# Designing a minibinder against ribosomal protein bS16

The target is small ribosomal subunit protein bS16 from Chloroflexota.

Target sequence: MVRIRLRRTGLRHQPSYRIVVADIESPRDGKFLEIIGSYIPTTEPFSFEVKEDRVFEWMKNGALPSESVMKLFKSVGLLDRLERYKKGENLEVLLEEANKAYAERAAKIKA

Starting binder: SEEEERRLIRRVIRALVDRVFENARSWGIDEEEVRRNGRRAIRYWFDMILREEGSEALRRYREAIIEEAFRLAMERVREAAQ

Computed backbone of the complex, before any changes:
């Protein structure tokens, strides 16, 4: 069974996460199948990016996002784009929309 | 044909190697981490390809394909680190 989850990678007092795909049978010692994004909760707005084509492929193949990851996916519009993709919208167009949204979010982050 | 099977196998190996290398480069995954995790990742990705393609040649040579892709991926990662 495969999950999509957050893995902490930041310094003490500065939480930073990778969004990873990992086998549930894997030990918690850092094993993963793929890194697909990053998340920094302490910026304003929070920093977030993910490779949505990779998310769509893994979820099509049965990967289950954690509750925390699902909330993030919903908040950034990924779940809406996923439904549009399932209905036949062009993947390249959806990825361009996603990348633009991520870039706009990143540009708003206060120093 | 046997030539068509060889072309398919080579194409699949290249795709697997590229995915390992690009993920490593994109996220700063070093050689030791690729060594630790890469074979398992390749196995999962190959099985996804096999499920979609349904090729008997891919099924027949599964382990050989996975090992060759892992060997080539490690080689590319090492070369990029030099």

All structures here are computed, and each change in binding is a model's assessment of the variant's interface, not a measurement.

## Charged positions on helices 1 and 2

The first trial is p.Glu52Lys, at a binder helix 2 glutamate that only grazes target Lys60. The variant is predicted to lose affinity, so the starting design remains the running best. It cannot be placed reliably on the target, perhaps because the two lysines repel.

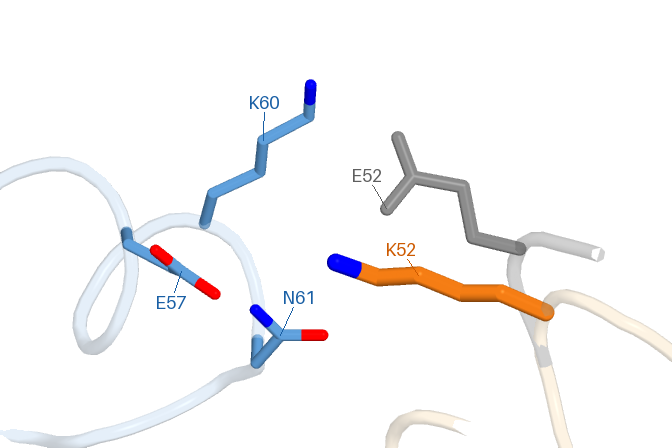
Replacement p.Glu52Lys, with the old side chain gray, the new one orange, and target Glu57, Lys60 and Asn61 blue. Dashes in these pictures mark polar contacts in a single prediction; some don't hold up in repeat predictions, and the text doesn't count them.

In p.Ser26Asp/p.Ala81Glu, the old helix 1 serine brushes target Lys51, while the helix 3 alanine has no lasting target contact. Once both replacements are in, predicted affinity is higher, and both are kept. Asp26 forms a salt bridge with target Lys51, whereas Glu81 finds no steady partner. The bridge is the likelier cause, though this trial does not separate the two.

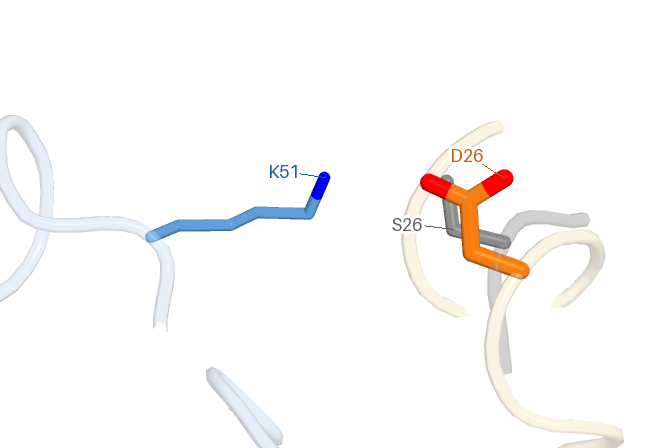
Replacement p.Ser26Asp beside target Lys51.

On helix 2, p.Glu33Ser replaces a glutamate that pairs with target Arg7 and rests against Phe32. The binder's modelled hold loosens greatly. Serine keeps neither contact, probably being too short and uncharged. Binder Trp27 also loses touch with target Ser38, and binder Trp45 loses its hydrogen bond to target Glu34.

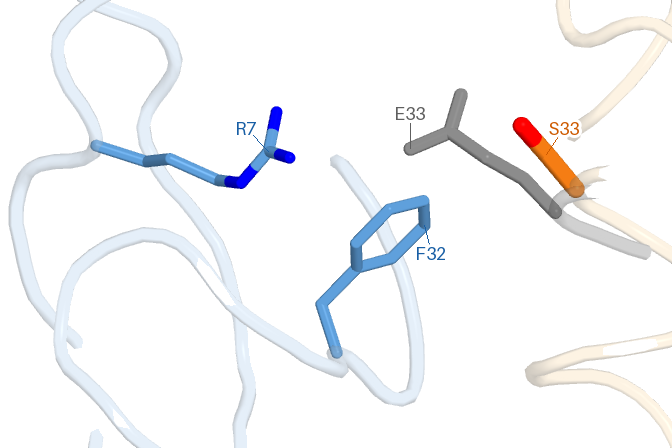
Replacement p.Glu33Ser with target Arg7 and Phe32.

## The target's Ile35 strand and Arg54 helix

Next, p.Trp27Gln changes a helix 1 tryptophan that hydrogen-bonds to the backbone of target Ile35 and lies over Ile35, Gly37 and Ser38. One would expect this variant to bind far more weakly than the running best. No dependable binding arrangement emerges, suggesting that this strand needs a broad ring against it.

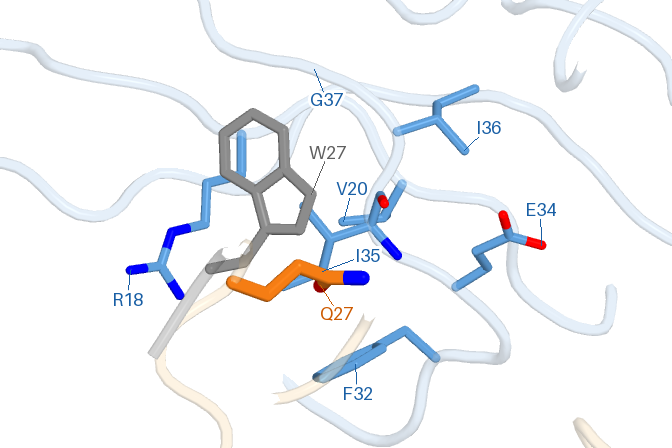
Replacement p.Trp27Gln, laid onto the earlier design's pose, with target residues including Ile35, Ile36 and Gly37.

The p.Arg19Gln/p.Arg51Trp trial changes two binder arginines. Arg19 on helix 1 leans on target Arg54 despite their like charges, and Arg51 on helix 2 hydrogen-bonds to target Asn61. The variant is predicted to lose much of its affinity. Its placement is uncertain, and either replacement could be responsible.

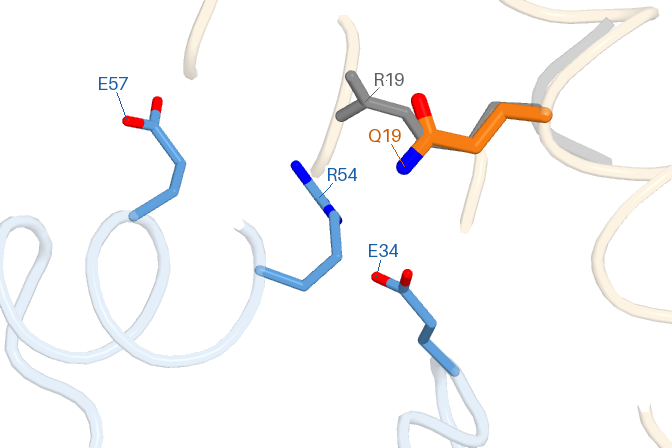
Replacement p.Arg19Gln with target Glu34, Arg54 and Glu57.

The single replacement p.Arg19Met removes the positive charge next to target Arg54. Once it is in the sequence, computed affinity is far lower, with no trustworthy position for the binder. Arginine's charge may be useful here, since it pairs with target Glu57 in the starting design, although that bridge is absent from the running best.

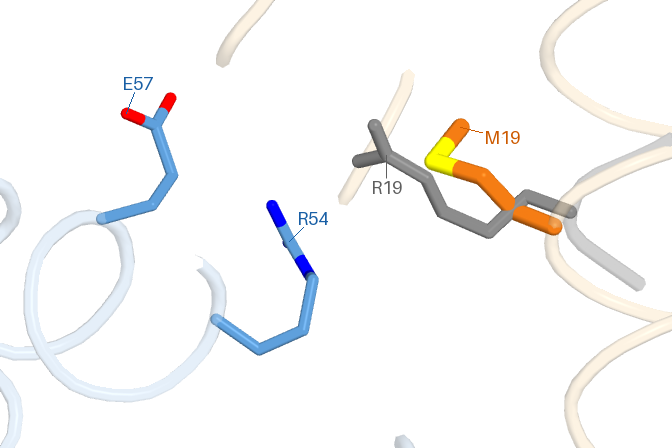
Replacement p.Arg19Met with target Arg54 and Glu57.

In p.Asp26Phe/p.Ile29Val, the old aspartate bridges to target Lys51, and the loop isoleucine sits against target Phe32 and Ile35. With this pair, the predicted hold loosens sharply. The complex is poorly defined; the lost charge, the added bulk or the shorter loop side chain could each contribute.

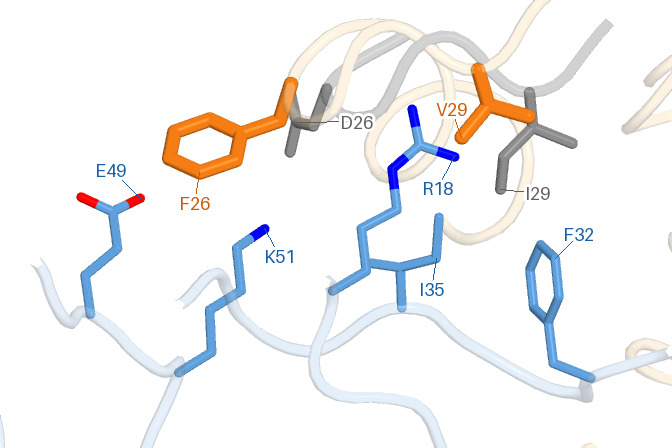
Replacements p.Asp26Phe/p.Ile29Val with target residues including Phe32, Ile35 and Lys51.

On helix 1, p.Asn23Met replaces an asparagine that hydrogen-bonds to the backbone of target Ile35. One would expect weaker binding than with the running best. Methionine settles against target Glu34 and Ile35, but this packing apparently does not repay the lost bond.

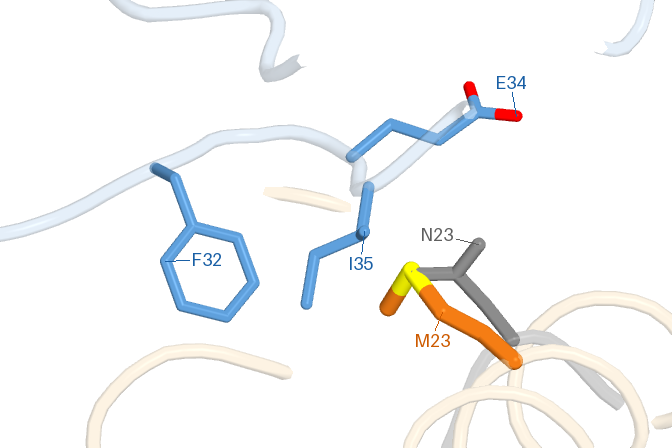
Replacement p.Asn23Met with target Phe32, Glu34 and Ile35.

The p.Asn23Leu trial puts a branched hydrocarbon in place of the same backbone-binding amide. This variant is predicted to lose a great deal of affinity and has no clear binding mode. Leucine also cannot supply the hydrogen bond, and it may fit less easily than flexible methionine.

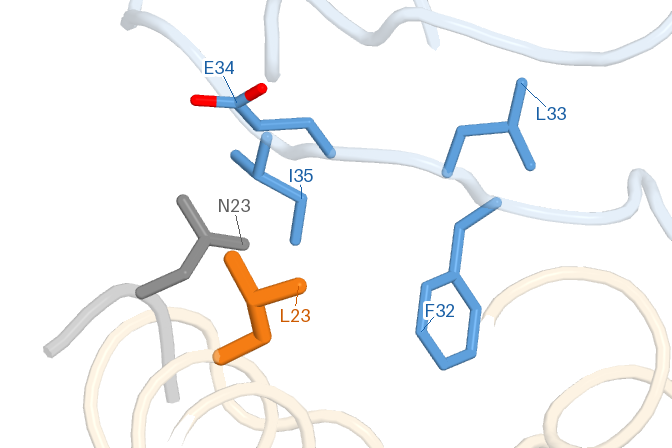
Replacement p.Asn23Leu with target Phe32 through Ile35.

On helix 2, p.Met48Leu changes a methionine nestled against target Glu57, Trp58 and Asn61. Once leucine is in place, expected affinity is much lower. Leucine still touches Trp58 and Asn61 but misses Glu57. Elsewhere, binder Trp27 trades target Ser38 for Lys51, binder Asn37 gains a hydrogen bond to the target Phe32 backbone, and binder Trp45 loses its bond to target Glu34. The branched side chain may shift how the binder sits.

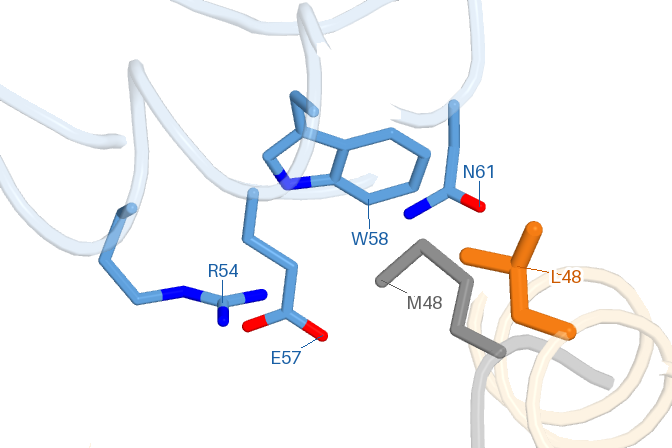
Replacement p.Met48Leu with target Arg54, Glu57, Trp58 and Asn61.

Back on helix 1, p.Arg19Tyr puts an aromatic ring where arginine meets target Arg54. The modelled hold loosens greatly, and no reliable contacts can be assigned. As with methionine, the missing positive charge is a possible cause.

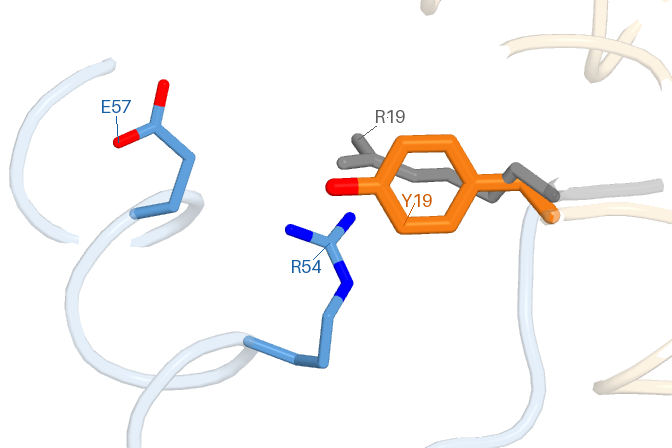
Replacement p.Arg19Tyr with target Arg54 and Glu57.

The p.Trp27Tyr trial swaps the ring that covers target Ile35, Gly37 and Ser38 and bonds to the Ile35 backbone. One would expect this variant to bind more tightly, and it becomes the running best. Tyr27 lies against target Arg18, Ile35, Ile36, Gly37 and Lys51. It hydrogen-bonds to target Glu49 and the Gly37 backbone, while its own backbone bonds to Arg18. Tyrosine seems to keep the aromatic packing that glutamine lacks while reaching new polar partners.

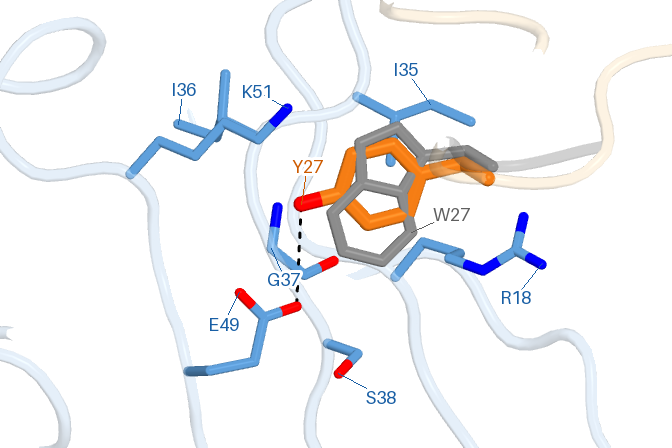
Replacement p.Trp27Tyr with target Arg18, Ile35 through Ser38, Glu49 and Lys51.

## The middle of helix 2 and the polar face of helix 1

The p.Tyr44Ser trial replaces a helix 2 tyrosine that contacts target Val2, Leu33 and Trp58 and hydrogen-bonds to Asp23. The variant is predicted to lose much of its affinity. Serine touches only Leu33, and the bridge from binder Glu33 to target Arg7 also disappears. A hydroxyl probably needs the ring to carry it to Asp23 and cover the hydrophobic patch.

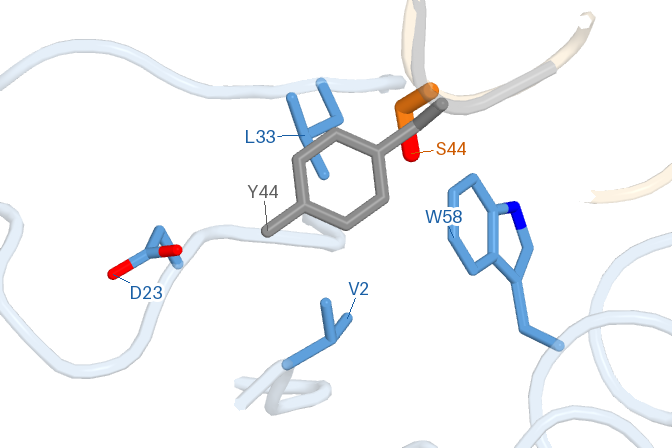
Replacement p.Tyr44Ser with target Val2, Asp23, Leu33 and Trp58.

Next, p.Arg19Tyr is tried in the Tyr27 background, where binder Arg19 both touches target Arg54 and forms a salt bridge with Glu57. Once it is in the sequence, computed affinity is again far lower. The binder's position is unresolved, plausibly because tyrosine cannot replace the charge pair.

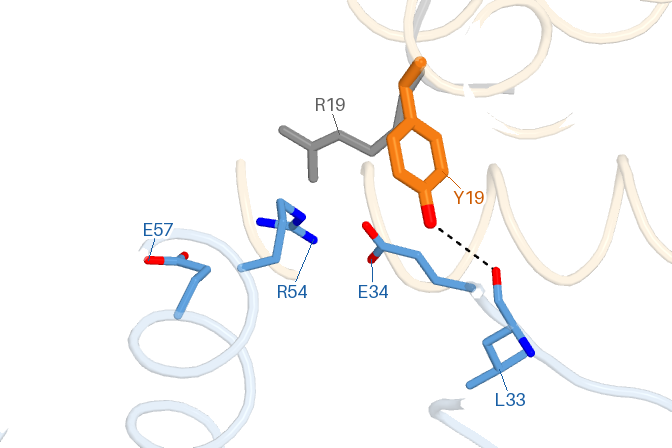
Replacement p.Arg19Tyr with target Leu33, Glu34, Arg54 and Glu57.

The p.Gly38Ala trial adds a methyl group at a helix 2 position with no persistent target contact. The predicted hold tightens, and the replacement is carried forward. Alanine makes no steady contact either, so contacts do not explain the gain. It may stabilize the helix, as alanine often does relative to glycine.

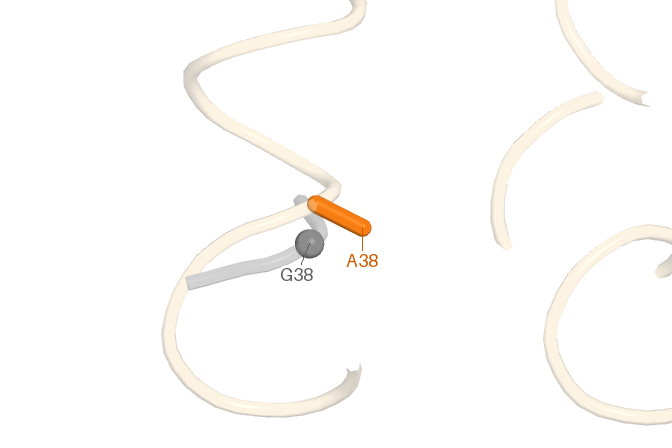
Replacement p.Gly38Ala, with no target residue near enough to draw.

In p.Asp26Leu, a hydrophobic side chain takes the place of the aspartate paired with target Lys51. One would expect this variant to bind more weakly than the running best, so Asp26 stays. Leucine only skims Lys51, supporting the inference that the salt bridge contributes.

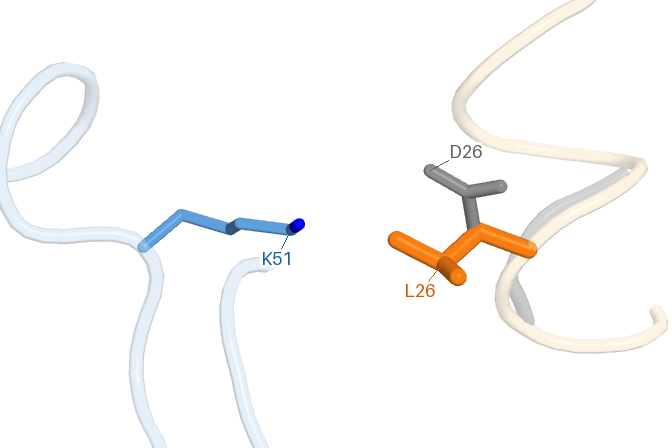
Replacement p.Asp26Leu beside target Lys51.

## The whole interface

The overall best design carries p.Ser26Asp/p.Trp27Tyr/p.Gly38Ala/p.Ala81Glu. It is predicted to bind far better than the start, with a confidently modelled interface.

Final binder: SEEEERRLIRRVIRALVDRVFENARDYGIDEEEVRRNARRAIRYWFDMILREEGSEALRRYREAIIEEAFRLAMERVREAEQ

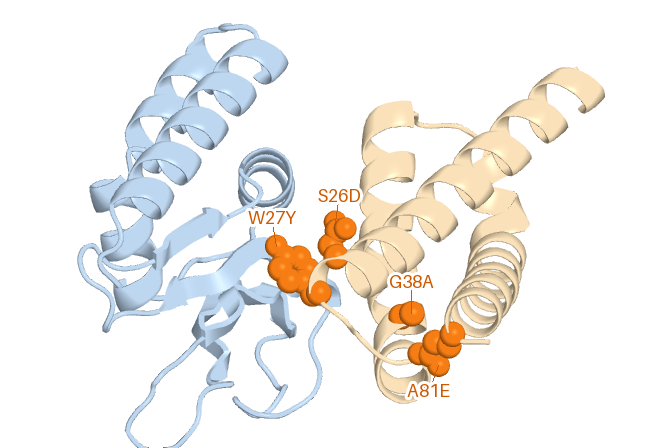
The final complex, with the target pale blue, the binder pale orange, and side chains that differ from the start as orange spheres.

Along the target's Ile35 strand, the predictions favor an aromatic ring at binder position 27, with tyrosine preferred to tryptophan, and a backbone-bonding asparagine at 23. On helix 2, they favor Tyr44 over the target's Val2, Leu33 and Trp58 patch, unbranched Met48 against the target helix, and alanine over glycine at 38. Binder Ile29 and Trp45 add packing, though neither is tested alone.

The predictions also favor three charge pairs: binder Arg19 with target Glu57, binder Asp26 with target Lys51, and binder Glu33 with target Arg7. They argue against neutralizing these positions, even where a like charge sits nearby. They likewise disfavor hydrophobic side chains at binder position 23, removing the ring at 27 or 44, leucine at 48 and lysine at 52.